Reading a Nanobody Interface, One Mutation at a Time

How does a small protein grip a surface that is greasy in one place, charged in another and lined with proline next door? That is the problem posed by this site on an N-acetyltransferase from Streptomyces, a member of a family of enzymes that transfer acetyl groups. Strands offer buried-looking aliphatic side chains beside acidic and basic ones, while nearby loops offer glutamine, aspartate and a run of prolines. A binder has to match each patch with suitable chemistry.

The binder is a nanobody, a single antibody domain that reaches its target through three loops (CDR1, CDR2 and CDR3), here helped by some framework residues. The poses are modelled, and every verdict on binding is a computed one, resting on how a structure prediction model rates the interface; nothing has been measured.

Target sequence: MDPHDESTVIGADGLLLRPWREQHLPAVLTAYEDPAMRRWLAVQVSGPDGAADWLEAQRTGWASGTRFAFAVTERGREDELLGNVVMKQLDLVNGQAEMGYWTTAPARGRGVASRALAALTDWAFTTFGEQGLLRLELLHQLDNVASCRVAEKCGYPLARVIPALPPDYPLDGHVHVREAPVAAAVVSPPADRRGEAAGTGGGRASGR

Starting nanobody: EVQLVESGGGLVQAGGSLRLSCVASGIDVEESILAWYRQPPGNERDWVATIEGEKIYYADSVKGRFTVSRDNAKNTLYLQMNSLEPEDTATYYCWDHYNHIWGQGTLVTVSS

Structure prediction before any mutation:
Amino acid sequence: MDPHDESTVIGADGLLLRPWREQHLPAVLTAYEDPAMRRWLAVQVSGPDGAADWLEAQRTGWASGTRFAFAVTERGREDELLGNVVMKQLDLVNGQAEMGYWTTAPARGRGVASRALAALTDWAFTTFGEQGLLRLELLHQLDNVASCRVAEKCGYPLARVIPALPPDYPLDGHVHVREAPVAAAVVSPPADRRGEAAGTGGGRASGR
Amino acid sequence: EVQLVESGGGLVQAGGSLRLSCVASGIDVEESILAWYRQPPGNERDWVATIEGEKIYYADSVKGRFTVSRDNAKNTLYLQMNSLEPEDTATYYCWDHYNHIWGQGTLVTVSS
């Protein structure tokens, strides 16, 4: 299994998850004009140059093996972007990664976030479980009730609350954690943190 | 193991200055999102300042009086506090956002 393979496709529950490509960029720009995206996401994307930089960041993450972002579409309707789902800050020394997602305004209220997150969760543990991935984290601002519901529905119970970090995170945050499946190989990670600290604040915004 | 150790607190008269240090181990301060918080006696912990790469952000109550900097060679984050007021009395904490780690804190007391 090669996580750098651009032909990677995750199919689940009527959705297809594919690596981001240039043809998606007009829909990305449209998505980032939505007020919910501005409210819940720390990163903003505007203009053709901003979209190109955004795509390059996704490609760089794939190449380095630390960030795996997927465009979400409905099976049979791949010309319509529904959202984004991402595993980021993959740290196999400490056995953890952070999950994020967003949905386009037209796609909200259709269960897309939960289905996409569940599919990526299964992919993450299947792809990296034997390499030491033990847990996935999803973070959201305290008042983002929709993200809280998505996390809990996908088997990410609340594990801790972290302090507000203005300006991007004006409220305390929830950290939801999903543990690797019980049948995984029994290799206990070190109790201490290893590897580079990655200094990104909270997760992507809401499950809407 | 990630650790953050604050120092430099003490008693100072209003109008005075102090510099706090936060020495990090197990992380690289240059690559991290780090922040200062403070907890006044009997109150909740309040955000003071954040450093992320070249971006530095301050709470309105300290803007213009407090300055964050870092020394990458010493792996240390600093908080320079000038024009101190009695309302600045608090235990000051360093925070590593990625690992969700607090230091043990250093007490600053500002007397009138």

Residues are numbered sequentially along each chain, not by an antibody scheme. Each variant is compared with the parent, meaning the best design so far, and replaces it only if predicted to be better.

1. In terms of binding, is the I33T, H100Q variant, with one mutation in CDR1 and one in CDR3, an improvement or a regression over the parent? A large regression, by prediction, so the parent stays. In the parent, H100 hydrogen-bonds to target R160 and lies against I162 and V175, while I33 only grazes L165. The variant yields no pose reliable enough to read new contacts from. Losing the histidine's mixed polar and aromatic contact may matter, but the pair can't be separated here.

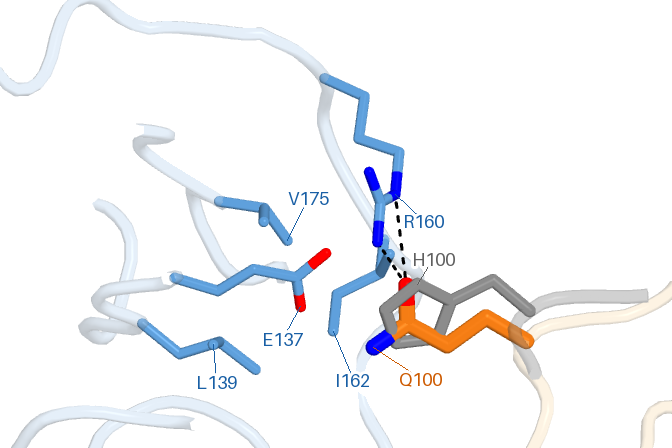
H100Q, with the old side chain in gray, the new one in orange and target residues E137, R160, I162 and V175 among those in blue. The close-ups each come from a single predicted structure, whose polar contacts are dashed; a bond that most other predictions lack is treated as absent in the text.

2. For binding to the target, is the A35S variant, changed at the end of CDR1, an upgrade or a downgrade? A steep downgrade, the model predicts, and the parent is kept. A35 makes only slight contact with target L165, and the variant's placement is too uncertain to show what S35 does. Serine is a little larger and more polar than alanine, which may suit a tight, greasy spot poorly.

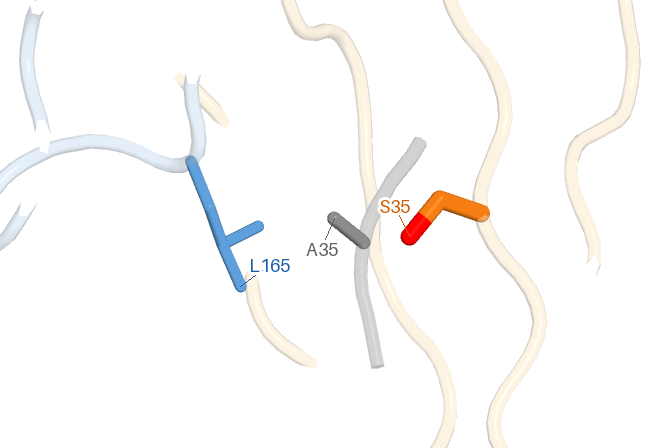
A35S, drawn with target residue L165.

3. Does the D96N, Y98L variant, with both mutations in CDR3, gain or lose affinity for the target compared with the parent? Neither; predicted affinity is about the same, and the parent stays. Residue 96 has no lasting target contact before or after. Y98 rests on target Q89, whereas L98 only skims Q89 and Q96. The pose also shifts, and H100 trades its hydrogen bond to R160 for one to E137. That exchange may help to balance the weaker contact at 98.

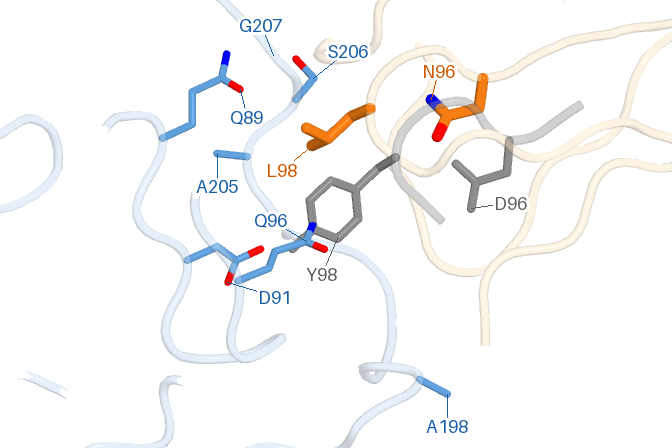
D96N and Y98L, drawn with target residues including Q89, D91 and Q96.

4. Does the binder bind the target better with S32G and I33G, neighbouring mutations in CDR1? No, much worse by prediction, so neither is carried forward. S32 has no lasting contact in the parent and I33 just reaches L165, so little direct contact is at stake. The variant's pose can't be trusted in detail. Glycine is flexible, and two in a row may loosen the loop, though the separate effects remain unknown.

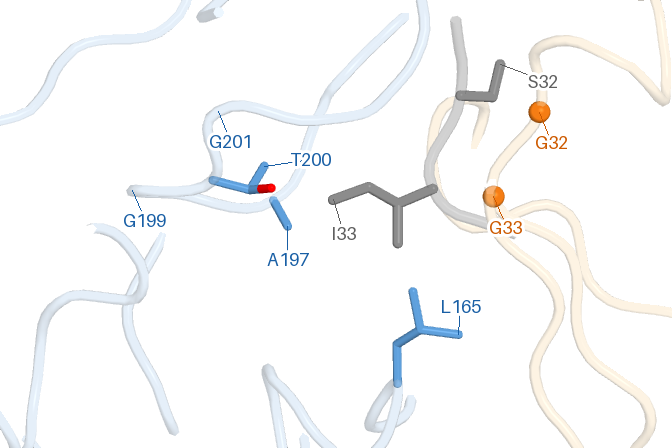
S32G and I33G, drawn with target residues including L165.

5. In terms of binding, is the T50S variant, mutated in CDR2, an improvement or a regression over the parent? An improvement, according to the prediction, and S50 is carried forward. Yet the visible contacts shrink: T50 sits against target L165, while S50 lightly touches L165 and P166. The pose shifts, and Y98 loses its packing against Q89. The contacts don't explain the gain; a smaller side chain may simply let the binder settle better.

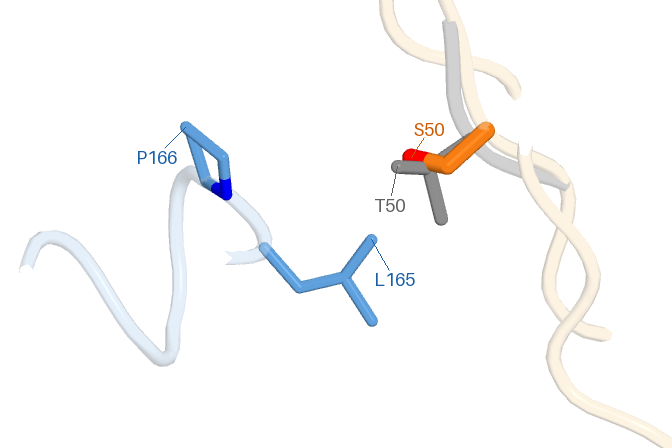
T50S, with the old binder laid onto the new pose, beside target residues L165 and P166.

6. For binding to the target, is the I33V, Y98H variant, combining CDR1 and CDR3 mutations, an upgrade or a downgrade? Neither; it is predicted to be a sideways move, and the parent with S50 stays. V33 grazes L165 just as I33 does. At 98, a tyrosine that only skims Q89 becomes a histidine that hydrogen-bonds to it and rests against it. One added polar contact, it seems, isn't enough to lift this pair.

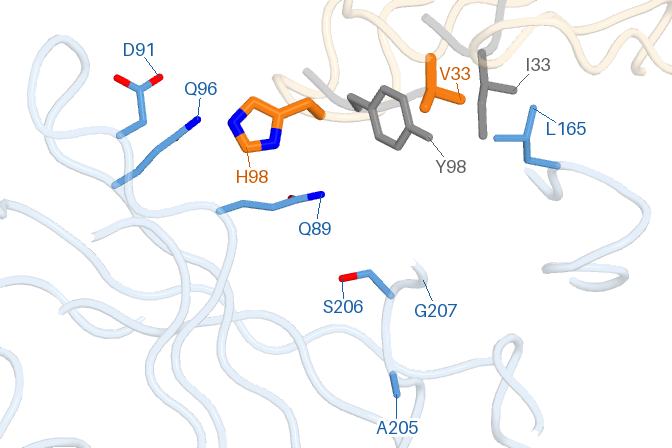
I33V and Y98H, drawn with target residues including Q89, Q96 and L165.

7. Does the E52R, Y98H variant, pairing a CDR2 mutation with one in CDR3, gain or lose affinity for the target compared with the parent? It gains affinity in the model's estimate, and both mutations are carried forward. E52 places a negative charge near target D168, which is also negative; R52 forms a salt bridge with it instead. H98 hydrogen-bonds to Q89, N99 to Q96 and H100 to E137. Replacing repulsion with attraction plausibly helps, but the pair shares the credit.

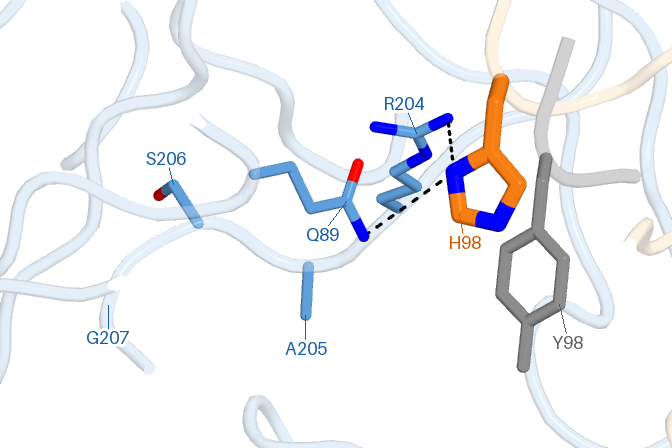
Y98H, drawn with target residues including Q89 and R204.

8. Does the binder bind the target better with H98R, a single CDR3 mutation? Yes, better by prediction, and R98 joins the parent. H98 has one hydrogen-bonding partner, the side chain of target Q89. R98 bonds to both the side chain and the backbone of Q89, and also lies along Q89 and Q96. Arginine's longer, strongly polar side chain probably makes fuller use of this glutamine-lined patch.

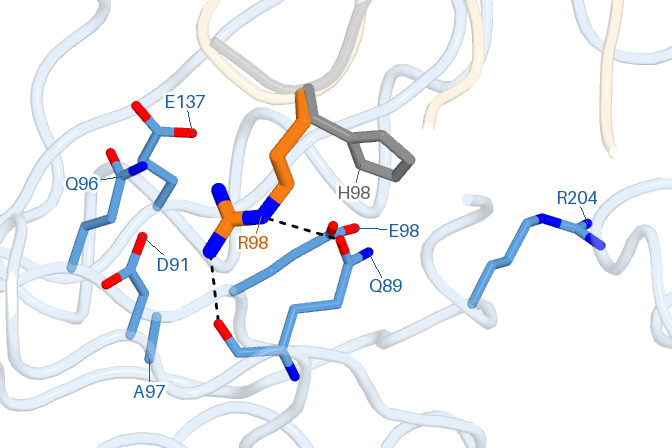
H98R, drawn with target residues including Q89, D91 and Q96.

9. In terms of binding, is the S50Y variant, mutated in CDR2, an improvement or a regression over the parent? A regression, the model expects, so S50 remains. This comes despite a wealth of new contacts: Y50 spreads over L165, P166, P167 and D168 and hydrogen-bonds to the target there. A35, Y37 and W47 also press on L165, but H97 loses its place against it. Tyrosine's bulk may force a costly rearrangement, in keeping with the smaller serine also being preferred to threonine.

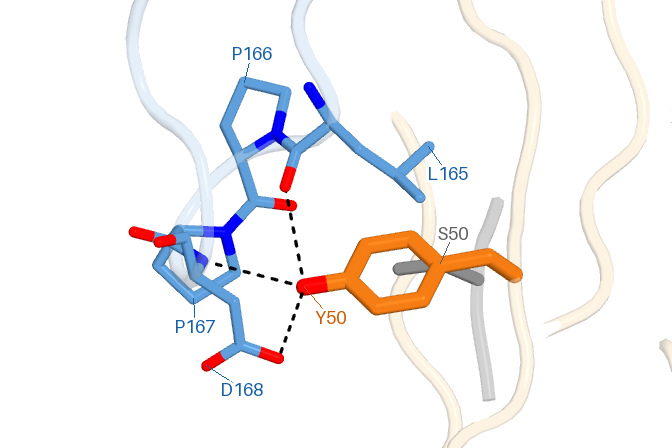
S50Y, drawn with target residues L165, P166, P167 and D168.

10. For binding to the target, is the H100R variant, mutated in CDR3, an upgrade or a downgrade? A downgrade, by prediction, and H100 is kept. H100 hydrogen-bonds to target E137 and rests on R160, I162 and V175. R100 makes a salt bridge with E137 and reaches L139, but the pose shifts and contact with V175 disappears. Stronger charge pairing apparently doesn't make up for the poorer fit against the aliphatic surface.

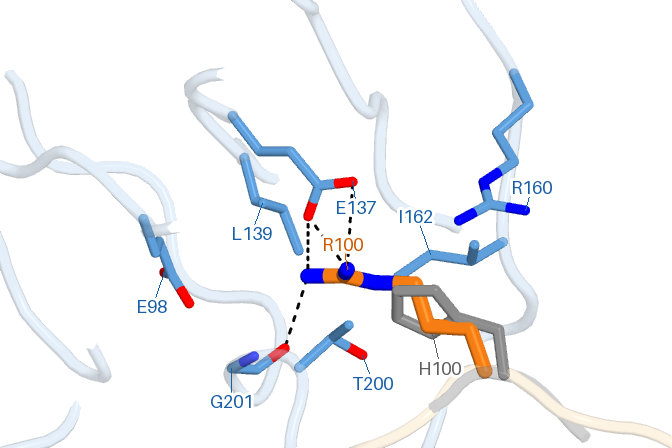
H100R, drawn with target residues including E137, L139, R160 and I162.

11. Does the H97S, N99G variant, with two CDR3 mutations flanking R98, gain or lose affinity for the target compared with the parent? It loses a great deal of predicted affinity, and the parent stands. H97 lies against L165 and Y169, and N99 hydrogen-bonds to Q96; S97 and G99 keep no lasting contact. As the pose shifts, R98 also loses its hold on Q89, while I33 moves onto L165. Two small replacements probably leave too little to anchor this loop, but their shares can't be split.

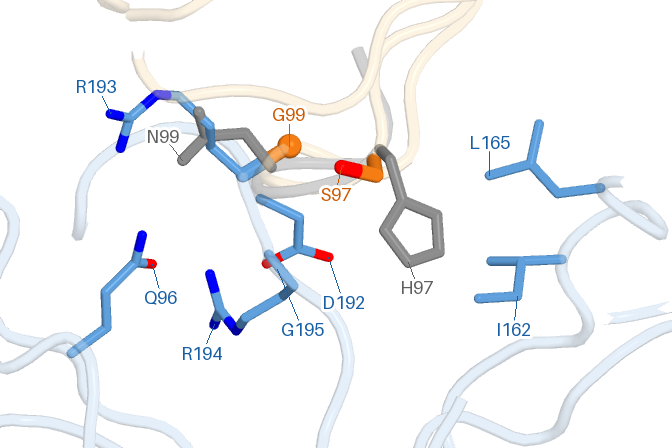
H97S and N99G, drawn with target residues including Q96, I162 and L165.

12. Does the binder bind the target better with Y57I, a mutation in CDR2? No, worse by prediction, and Y57 stays. The tyrosine lies against target P167, whereas the isoleucine only brushes it in a shifted pose. Aromatic rings often pair well with proline, so losing the ring is a likely part of the cost.

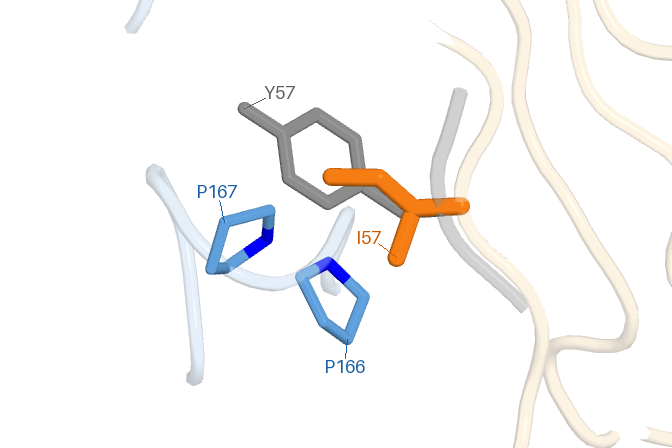
Y57I, drawn with target residues P166 and P167.

13. In terms of binding, is the A35L variant, mutated in CDR1, an improvement or a regression over the parent? A severe regression, in the model's view, so A35 is retained. The contacts alone would suggest otherwise: L35 presses on target L165, where A35 only grazes it, and I33 joins in. But the pose shifts. With A35S also predicted to be much worse, position 35 may have little room for anything larger than alanine.

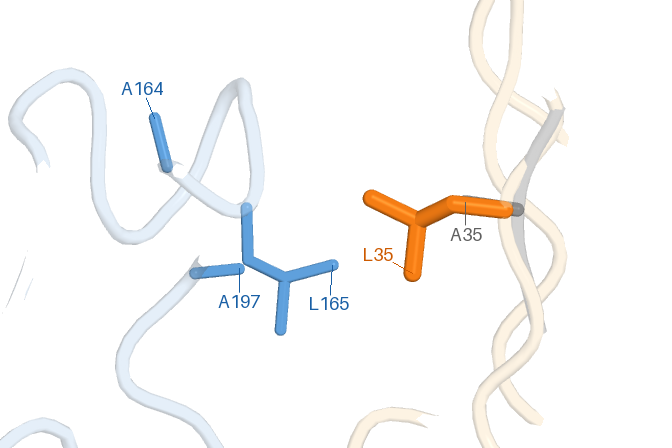
A35L, with the old binder laid onto the new pose, beside target residues A164 and L165.

14. For binding to the target, is the I33R variant, another CDR1 mutation, an upgrade or a downgrade? Neither; it is predicted to perform on par, and the parent keeps I33. I33 has only slight contact with L165, while R33 rests on L165 and forms a salt bridge with D168. R52 already pairs with that same aspartate, so a second positive partner may be largely redundant.

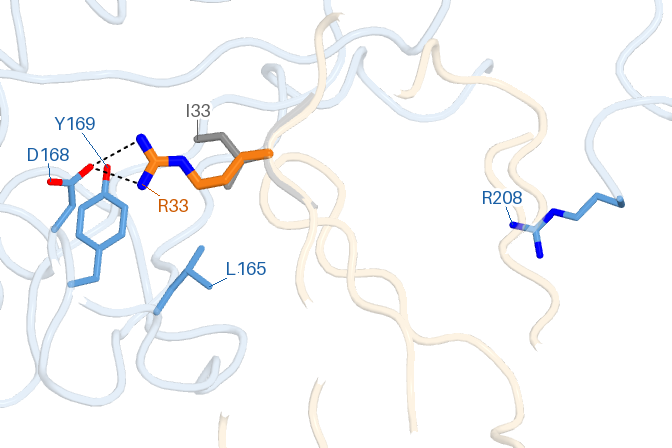
I33R, drawn with target residues including L165, D168 and Y169.

15. Does the W95M variant, mutated at the start of CDR3, gain or lose affinity for the target compared with the parent? It loses affinity, heavily by prediction, and W95 stays. Both side chains sit against target I162 and P163, so the list of partners hides the difference. Around them the pose shifts: N99 loses its hydrogen bond to Q96, and H100 swaps E137 for R160. Methionine lacks tryptophan's broad aromatic surface, which may be what holds the loop in place.

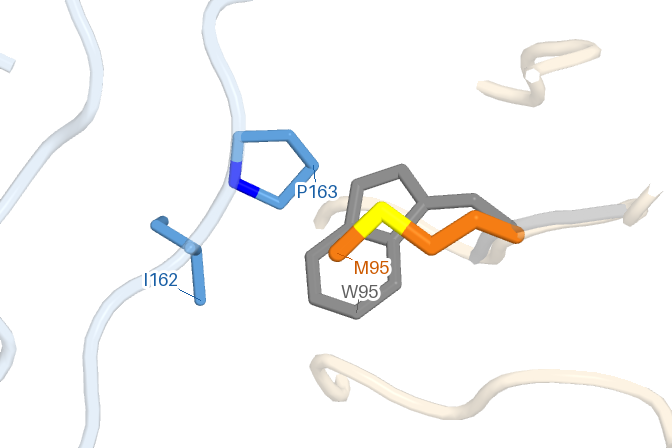
W95M, with the old binder laid onto the new pose, beside target residues I162 and P163.

16. Does the binder bind the target better with R52K in CDR2 and R98H in CDR3? No, worse by prediction, and both arginines remain. K52 keeps the salt bridge with D168. H98 hydrogen-bonds to the side chains of Q89 and Q96, but gives up the bond to the backbone of Q89. The earlier H98R variant, tested with R52 in place, already shows a predicted advantage for arginine at 98, so R98H likely accounts for at least part of the loss. The effect of R52K alone is unknown.

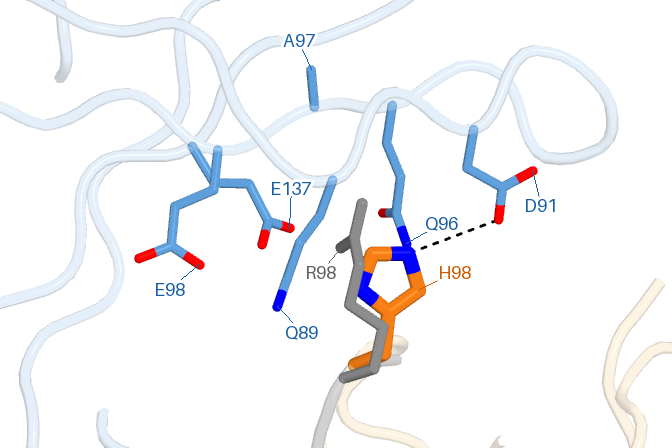
R98H, drawn with target residues including Q89, D91 and Q96.

17. In terms of binding, is the R98S, N99D variant, with adjacent CDR3 mutations, an improvement or a regression over the parent? A large regression, as modelled, so the parent is unchanged. R98 loses all its contacts with Q89 and Q96 on becoming serine, and D99 no longer bonds to Q96. The pose shifts, with H100 turning from E137 to R160 and leaving V175. Serine is probably too short to replace arginine here, though the two mutations can't be judged apart.

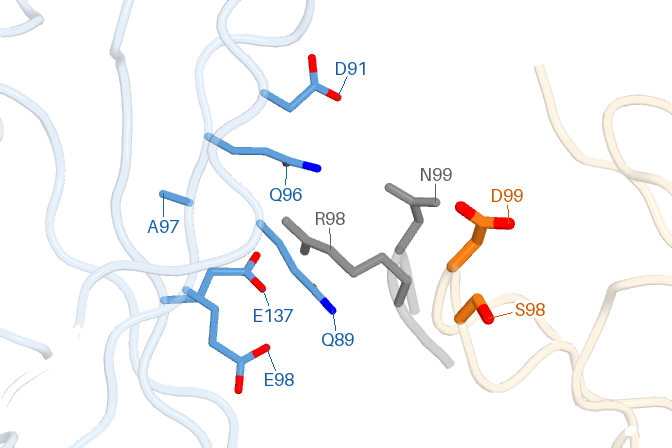
R98S and N99D, drawn with target residues including Q89, D91 and Q96.

18. For binding to the target, is the H100Q variant, now a lone CDR3 mutation, an upgrade or a downgrade? A downgrade, by prediction, and H100 stays. Q100 hydrogen-bonds to both E137 and R160, one partner more than H100 has. But it rests only on I162, no longer on R160 or V175, and N99 loses its bond to Q96. As with H100R, polar contact is kept while packing suffers, which suggests that the histidine ring suits this mixed patch.

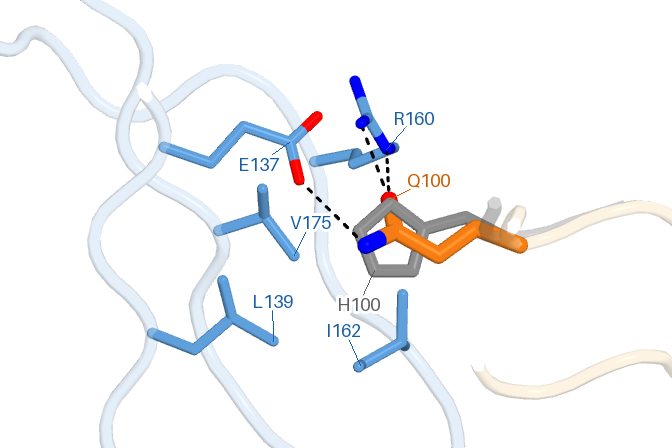
H100Q, drawn with target residues including E137, R160, I162 and V175.

The overall best design is therefore the H98R variant, which carries T50S, E52R and Y98R relative to the start. It is predicted to be far better than the starting nanobody, with moderate confidence in its modelled interface.

Final nanobody: EVQLVESGGGLVQAGGSLRLSCVASGIDVEESILAWYRQPPGNERDWVASIRGEKIYYADSVKGRFTVSRDNAKNTLYLQMNSLEPEDTATYYCWDHRNHIWGQGTLVTVSS

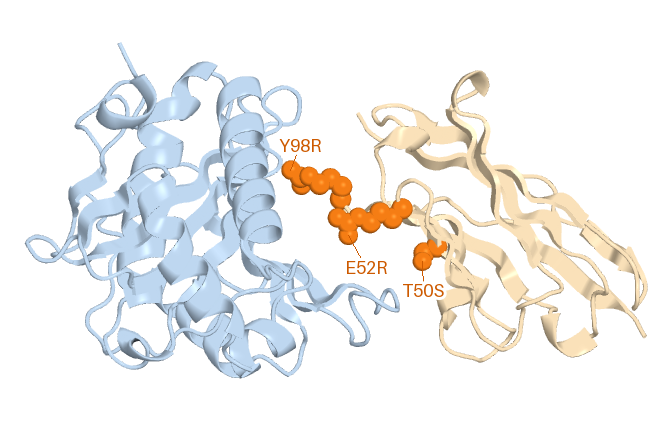
The whole final complex, with the target in pale blue, the binder in pale orange and the side chains that differ from the start as orange spheres.

What does this target want from a binder? The predictions favor a CDR3 that does most of the gripping. Position 95 wants tryptophan against I162 and P163, and methionine is a poor substitute. Position 98 favors arginine, long and polar enough to engage Q89 and Q96. Position 100 favors histidine, which joins a hydrogen bond to E137 with packing on I162 and V175; arginine and glutamine keep the polar part but lose some of the packing. H97 and N99 appear useful against L165, Y169 and Q96, but they were changed only alongside other residues, so their individual weight is uncertain.

In CDR2, position 57 wants an aromatic ring for P167, and position 50 favors small serine over threonine or tyrosine. A positive charge at 52 suits D168, though its separate contribution was never isolated. Framework residues Y37, W47 and W102 add aromatic contact with the prolines, but were not varied.

In CDR1, alanine at 35 is best left alone, since both serine and leucine are predicted to be much worse. Position 33 is more tolerant: arginine makes little difference, and neither does valine when paired with Y98H, while threonine and glycine appear only in pairs predicted to fail badly.

The things to avoid are bulk at 35 and 50, negative charge facing D168, and short side chains at 98. The broader lesson is that more contacts need not mean better predicted binding: S50Y and A35L both add them and still fall behind.